Residue replacements in a minibinder against a bacterial AMP-binding enzyme C-terminal domain-containing protein

The target sequence, possibly a single domain of this protein, was: MMAKIKQGNEIWHRMGDLGWRDKKGRIWFCGRKSHRVITKDITLFTIPCEAIFNDHPKVFRSALVGVGPHKNKKPAICIELIDKNQKINKKDLTSELLEIANQNEMTKNIVTVMYHKSFPVDIRHNSKIFREKLAAWAEKKLR

The starting 64-residue minibinder was: QRRPVDNIMFDLEEGILVFRFVGEKQKYEIAFSALGLTSDIDELLAFADNARIDEDLPLRPVPQ

Predicted structure:
């Protein structure tokens, strides 16, 4: 593999020893710096974490947000389900998602899974999640 | 039709972008050149920030 961790700036989104280089030498986009979740101990980047959860067959998309006090955020992974009308056992799904998270160094500290019916998005740019609104929702729900 | 994508990965050695359309599990790859992009990291990051990709482009399915 390339020594891209030392070349950090090309992959400098890598500054936390994120596993951003896979075994095939591919580089994950880490997301925006402003959306990272800064916990007491570590910093998590959105895109690499979300990609782990997005692979689950029942997940439409996911969004990593931080909840709690400034500089001591707790990570929460918000899930939008593919089939909103199909009854699913959310306890079982949460257990599956947390097991997946625990197996990956980037996501092992994510222990909070939340479900949102439909993420707030920019309707003119359907790919852009309003993460600030989602974080506020998550904060309110966990109080 | 240009559709939103996520899970974007860049393979700079091969000059390809790997992604999925939001909500789907099938991953695709496409050459940077087919998107009018180069291997410039700043250009690639700007593209990825709000990416939409035309589903009619020469996309290659990635085996699952």
């Amino acid at each position: 593999m390339m020594a891209k961790i030392k070349q950090g700036n090309e992959i400098w989104h890598r500054m936390g020893d994120l596993g951003w280089r896979d075994k095939k030498g591919r580089i994950w986009f880490c997301g925006r710096k402003s959306h990272r979740v800064i916990t007491k101990d570590i910093t998590l980047f959105t895109i690499p974490c979300e990609a782990i959860f997005n692979d689950h067959p029942k997940v439409f998309r996911s969004a990593l947000v931080g909840v709690g006090p400034h500089k001591n955020k707790k990570p929460a992974i918000c899930i939008e389900l593919i089939d909103k009308n199909q009854k699913i056992n959310k306890k079982d799904l949460t257990s599956e998602l947390l097991e997946i998270a625990n197996q990956n160094e980037m996501t092992k500290n994510i222990v909070t899974v939340m479900y949102h019916k439909s993420f707030p998005v920019d309707i003119r740019h359907n790919s852009k999640i309003f993460r600030e609104k989602l974080a506020a929702w998550a904060e309110k729900k966990l109080r | 039709q240009r559709r939103p994508v996520d899970n974007i990965m860049f393979d700079l050695e091969e000059g390809i972008l790997v992604f999925r359309f939001v909500g789907e599990k099938q991953k695709y790859e496409i050459a940077f050149s087919a998107l009018g992009l180069t291997s410039d990291i700043d250009e690639l990051l700007a593209f990825a920030d709000n990416a939409r990709i035309d589903e009619d482009l020469p996309l290659r399915p990635v085996p699952q």

All structures and binding outcomes described here were produced by computation, and none was measured. The site spanned a target strand carrying R26 to F29, a helix carrying A51, N54 and D55, and the segment running on to R61. Binder I8 and F10 made backbone hydrogen bonds with target F29 and I27, while binder R20 to K27 engaged the stretch from N54 to R61. A binder helix lay against target F29 and R32. Each mutant was built on, and compared with, the best design so far, termed the baseline.

The first replacement, D6Y, altered a residue in the binder's first strand that only grazed target N54. The mutant showed poorer predicted binding. Y6 hydrogen-bonded to the backbone of target F60, but binder R20 lost its own bond there and its packing on N54, and binder V22 left target R61. The tyrosine appeared to displace more than it supplied.

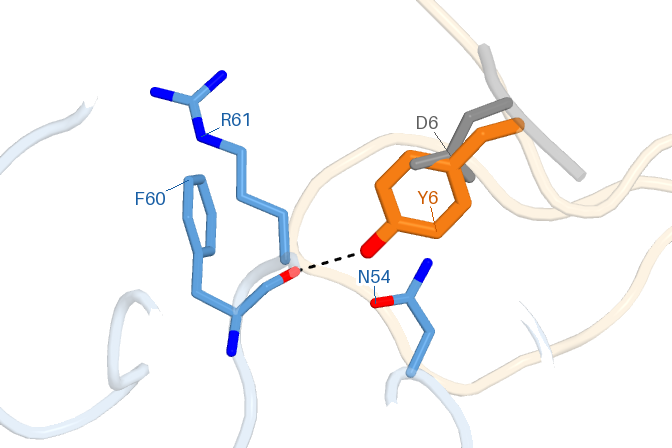
D6Y, with the old side chain in gray, the new one in orange, and target N54, F60 and R61 in blue. In every panel, a dashed line is a polar contact in that particular model; the description keeps to bonds found in a majority of the models.

F10T changed the second-strand residue whose backbone paired with target I27. Introducing it was predicted to lower binding sharply, and no reliable bound arrangement emerged. Threonine can make the same backbone bond, so the loss probably reflected a need for the large side chain to hold the strand in position.

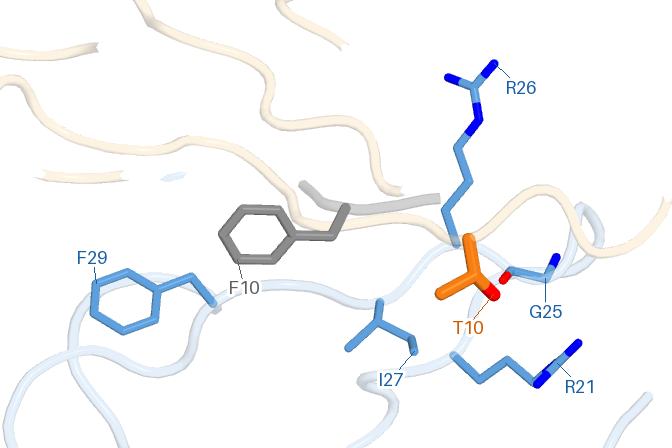
F10T laid onto the earlier design's pose, near target R26, I27 and F29.

D6Y/G23M combined the replacement beside target N54 with one at a loop glycine that bonded to the backbone of target F60. In the calculations the pair hurt binding severely, leaving the binder's placement uncertain. Since D6Y alone had cost less, methionine probably added to the damage, perhaps by crowding a close backbone approach.

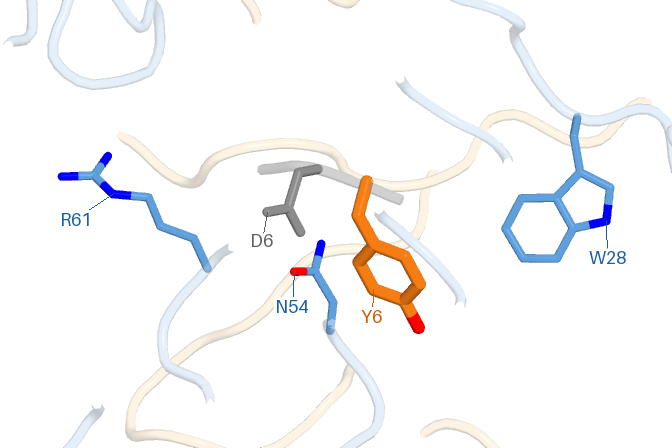
D6Y from the double mutant, laid onto the earlier pose, with target W28, N54 and R61.

I8T/M9V/R20I/G23L reached across the site. Binder I8 had paired with target F29, M9 had rested on R26 and W28, and both R20 and G23 had bonded to the F60 backbone. Predicted affinity fell far below the baseline, with no dependable complex. The loss could not be assigned to any single replacement.

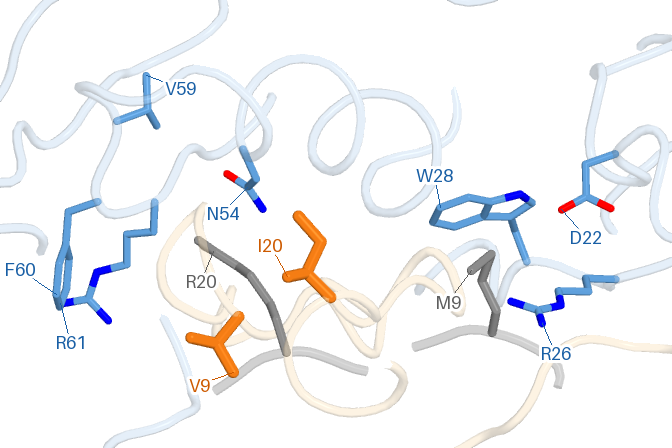
R20I and M9V laid onto the earlier pose, with target R26, W28, N54 and F60.

In N7P/D49E, the original loop asparagine had touched target A51 and hydrogen-bonded to N54, and the helical aspartate had formed a salt bridge with target R32. This mutant showed much poorer computed binding and could not be placed with confidence. Proline may have distorted the backbone beside binder I8, although the longer acid could also have contributed.

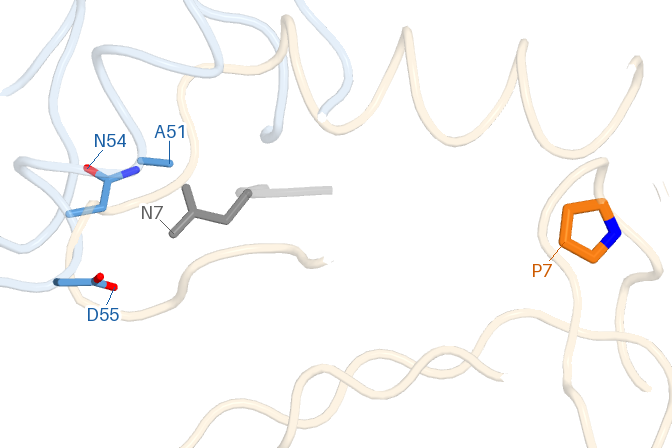
N7P laid onto the earlier pose, beside target A51, N54 and D55.

N50T replaced a helix residue in marginal contact with target H125 and K128. Introducing it left predicted binding about the same, and it was not retained. T50 made no persistent contact, while binder D49 gained a salt bridge with target K128. The asparagine had apparently contributed little.

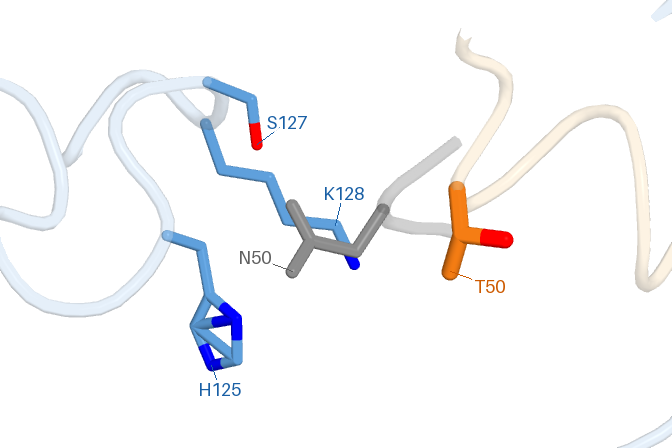
N50T with target H125, S127 and K128.

M9W/G23V/D49W/N50L put hydrophobic groups where the binder had met target R26 and W28 (M9), F60 (G23), R32 (D49) and, faintly, H125 and K128 (N50). The combination greatly hurt modelled binding and yielded no trustworthy structure. Added bulk at closely fitted positions was a plausible cause, but the effects were not separated.

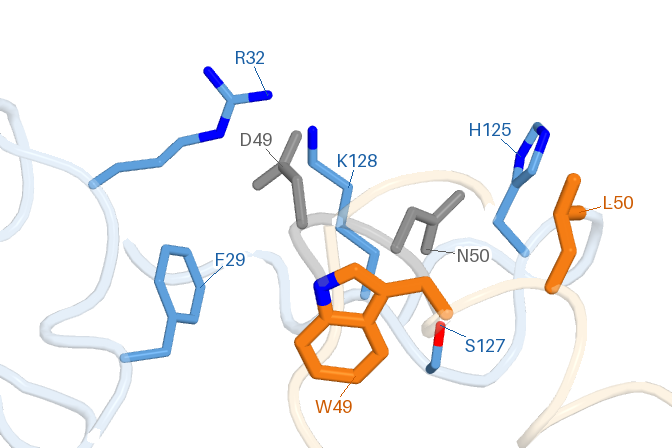
D49W and N50L laid onto the earlier pose, with target F29, R32, H125 and K128.

N7H/D49R changed the asparagine on target A51 and N54 together with the aspartate paired with target R32. Relative to the baseline, it raised predicted affinity, and both replacements were carried forward. H7 kept the asparagine's contacts, while R49 formed a salt bridge with target D17 and lay against R32 despite their like charges. Binder D42 gained a salt bridge with target R14, and binder R20 exchanged its N54 and F60 contacts for one with D55. The new charge pairs probably outweighed the repulsion, although neither replacement was tested alone.

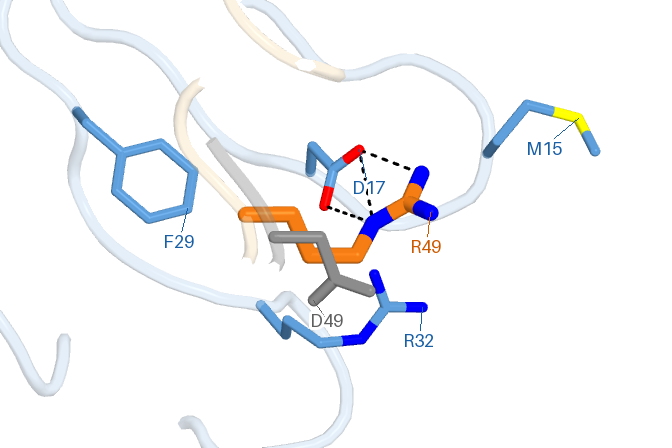
D49R with target M15, D17, F29 and R32.

A48V enlarged a helix residue that sat against target F29. Introducing it was predicted to lower binding steeply, and no bound position was well supported. The helix probably approached the aromatic ring too closely to accommodate a branched side chain, and valine also favors helices less than alanine does.

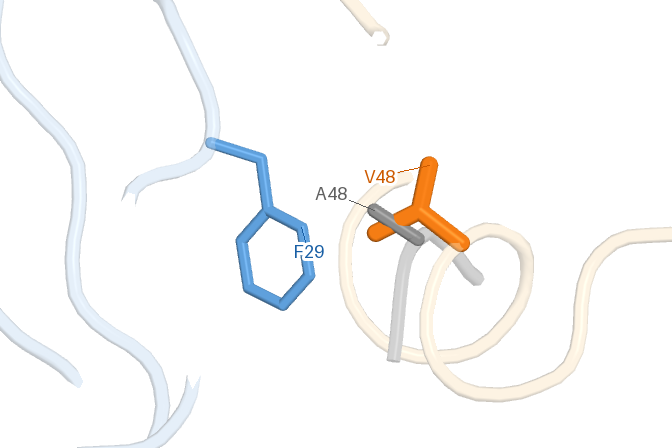
A48V beside target F29.

In P4R/M9L/F10Y/A51E, binder P4 had brushed target N126, M9 had lain on R26 and W28, F10 had both paired with and leaned on I27, and A51 had lacked a steady partner. Together the replacements hurt predicted binding. R4 bonded to the N126 backbone, E51 reached F29, and L9 kept the methionine's partners. However, Y10 retained only the backbone bond, and binder V22 and R49 lost their packing on target F60 and R32. The added contacts seemingly did not repay these losses.

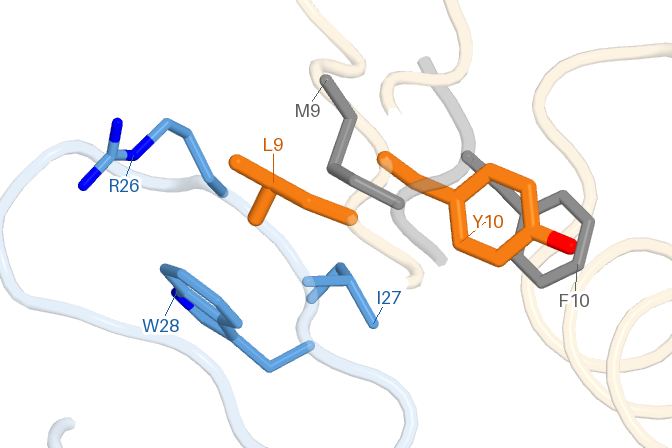
M9L and F10Y with target R26, I27 and W28.

M9Y/K25V replaced the methionine on target R26 and W28 and a loop lysine that hydrogen-bonded to the backbones of target N54, H56 and V59. The mutant showed far poorer predicted binding. Y9 still lay on R26 and W28, whereas V25 had no lasting contact. Valine cannot stand in for an amino group among backbone carbonyls, making K25V the likelier cause, though it was not isolated.

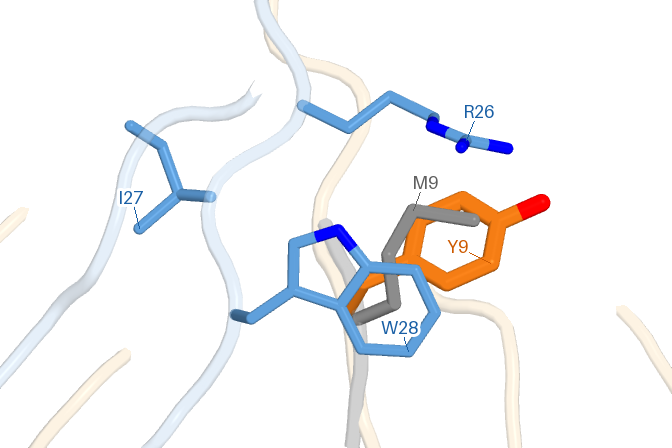
M9Y with target R26, I27 and W28.

L45Y altered a helix residue lying loosely over target D17, L18, G19, I27 and F29. Introducing it lowered computed binding. Y45 pressed against much of this patch and target R14, and bonded to the G19 backbone, but binder D42 and R49 lost their packing on R14 and D17. The ring probably gained its contacts at the expense of its neighbors.

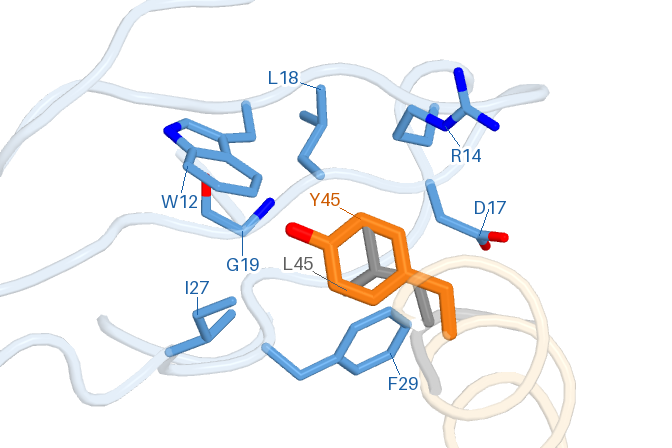
L45Y among target R14, D17, L18, G19, I27 and F29.

L45H replaced the same leucine over the same patch. On evaluation it hurt predicted binding severely, and the complex was no longer well defined. Both results suggested that a flexible aliphatic group suited this position better than a polar-tipped or polar ring, with histidine offering less compensating packing than tyrosine.

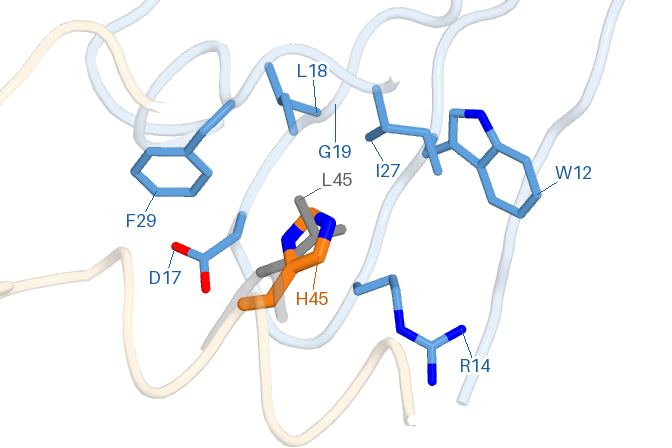
L45H among target R14, D17, L18, G19, I27 and F29.

M9E/E24K/D42S/D54P removed the methionine on target R26 and W28 and the aspartate bridged to target R14; binder E24 and D54 had no regular target partners. Predicted affinity dropped far below the baseline, without a credible bound structure. Lost packing, the lost salt bridge or a proline within a binder strand could each have been responsible.

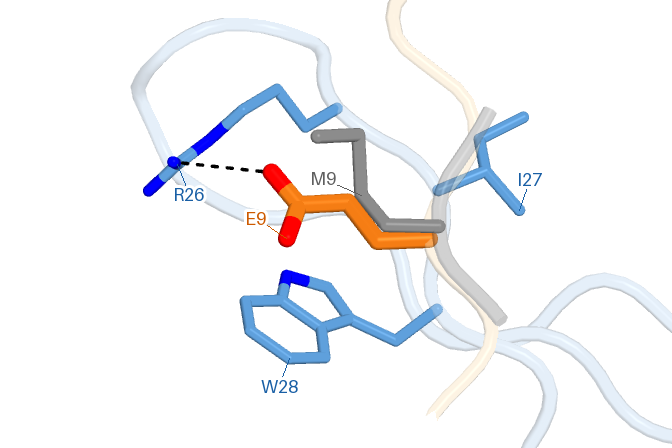
M9E from the combined mutant, with target R26, I27 and W28.

M9E was then examined alone, at the same position over target R26 and W28. It showed much poorer predicted binding and no settled placement, so this replacement was sufficient for a loss like the preceding one. Although glutamate might have paired with R26, the arginine's aliphatic stem and the tryptophan ring apparently called for a nonpolar partner.

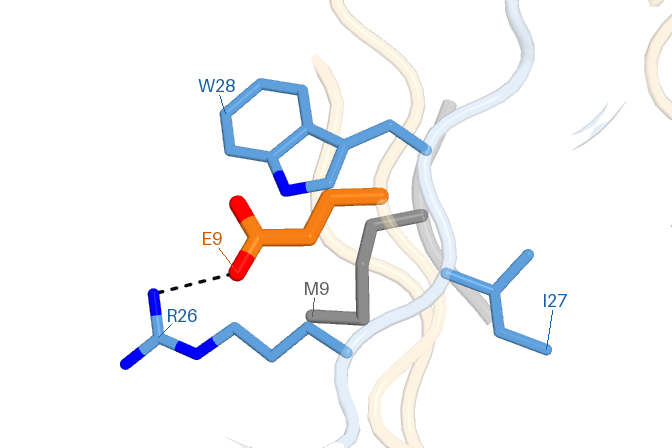
M9E alone, with target R26, I27 and W28.

D11A/R52Q changed a second-strand aspartate resting on target R26 and a fifth-strand arginine that skimmed target N126 and S127. Introducing the pair was predicted to lower binding greatly, and the binder's position became uncertain. Removing an acid beside R26 may have weakened the strand pairing, but an effect of R52Q could not be excluded.

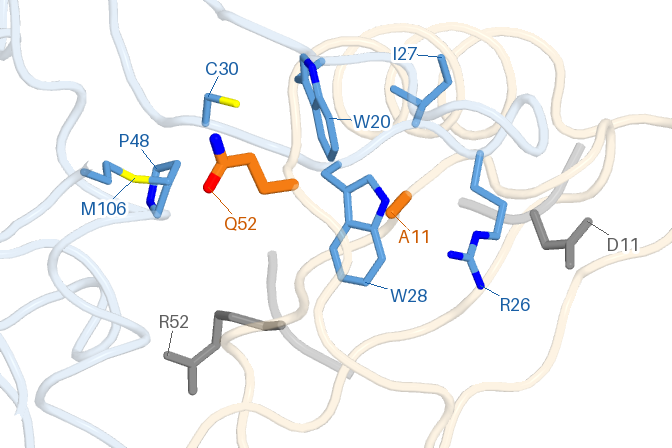
R52Q and D11A laid onto the earlier pose, with target W20, R26, I27 and W28.

L12P replaced a loop leucine that lay on target I27, just beyond the paired strand. It helped predicted binding and entered the baseline. P12 made only light contact with target G25, R26 and I27, while binder I41 now packed against I27. Proline may have stiffened the loop or made room for the helix to settle on the target.

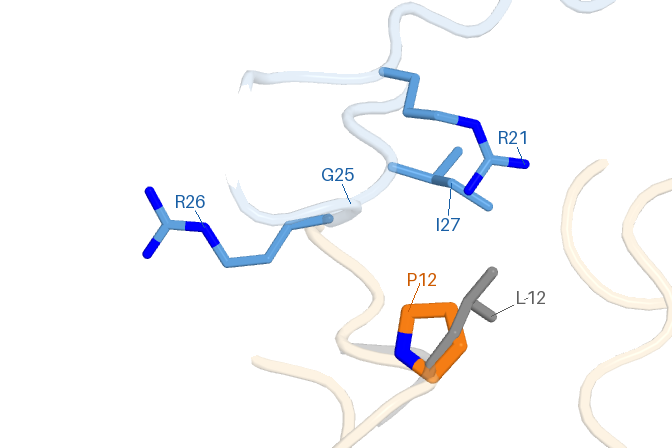
L12P with target R21, G25, R26 and I27.

In I41V/N50D/R52L/E55G, binder I41 had rested on target I27, N50 had grazed N126 and K128, R52 had lain against N126, and loop residue E55 had made no stable contact. The set raised predicted affinity above the baseline and was retained. V41 and L52 preserved the earlier packing, G55 remained free of the target, and D50 gained a backbone hydrogen bond to N126 and a salt bridge with K128. That charge pair offered a plausible explanation, consistent with the neutral result for uncharged N50T, but its share was not isolated.

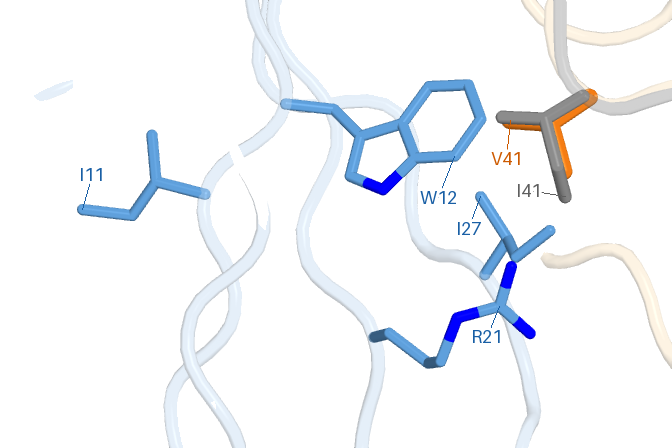
I41V with target I11, W12, R21 and I27.

The best design overall was therefore N7H/L12P/I41V/D49R/N50D/R52L/E55G, which had a confidently modelled interface and was predicted to bind far better than the start. Its sequence was: QRRPVDHIMFDPEEGILVFRFVGEKQKYEIAFSALGLTSDVDELLAFARDALIDGDLPLRPVPQ

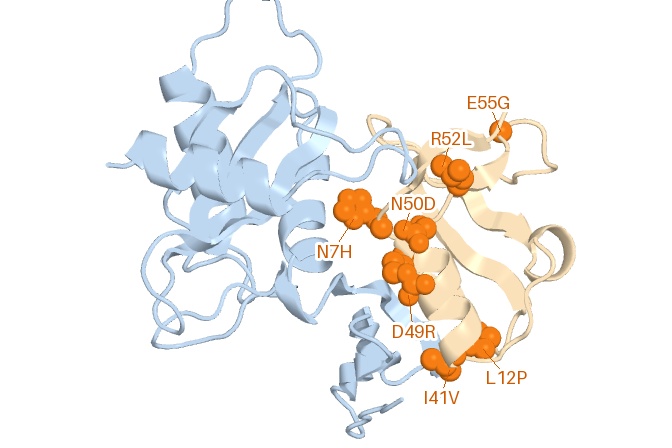
The final complex, with the target in pale blue, the binder in pale orange, and side chains differing from the start as orange spheres.

Taken together, the predictions favored a binder whose backbone at positions 8 and 10 paired with target F29 and I27, supported by phenylalanine at 10, a nonpolar methionine at 9 over R26 and W28, aspartate at 11 and proline at 12. Along the binder helix they favored modest hydrophobic groups, with V41 on target I27, L45 over G19 and a small A48 against F29. Complementary charges surrounded this core, binder D42, R49, D50 and R20 meeting target R14, D17, K128 and D55, respectively. The remaining surface was held by binder H7 bonding to target N54, V22 on F60, L52 on N126, and K25 donating hydrogen bonds to the backbone of N54, H56 and V59.

The predictions most directly disfavored an acid at binder position 9, threonine at 10, valine at 48, tyrosine or histidine at 45, and tyrosine at 6. Replacing G23, K25 or D11 also accompanied large predicted losses, though only in combined mutants. New charge pairs around a preserved core accompanied predicted gains, whereas larger side chains that won contacts by displacing their neighbors did not.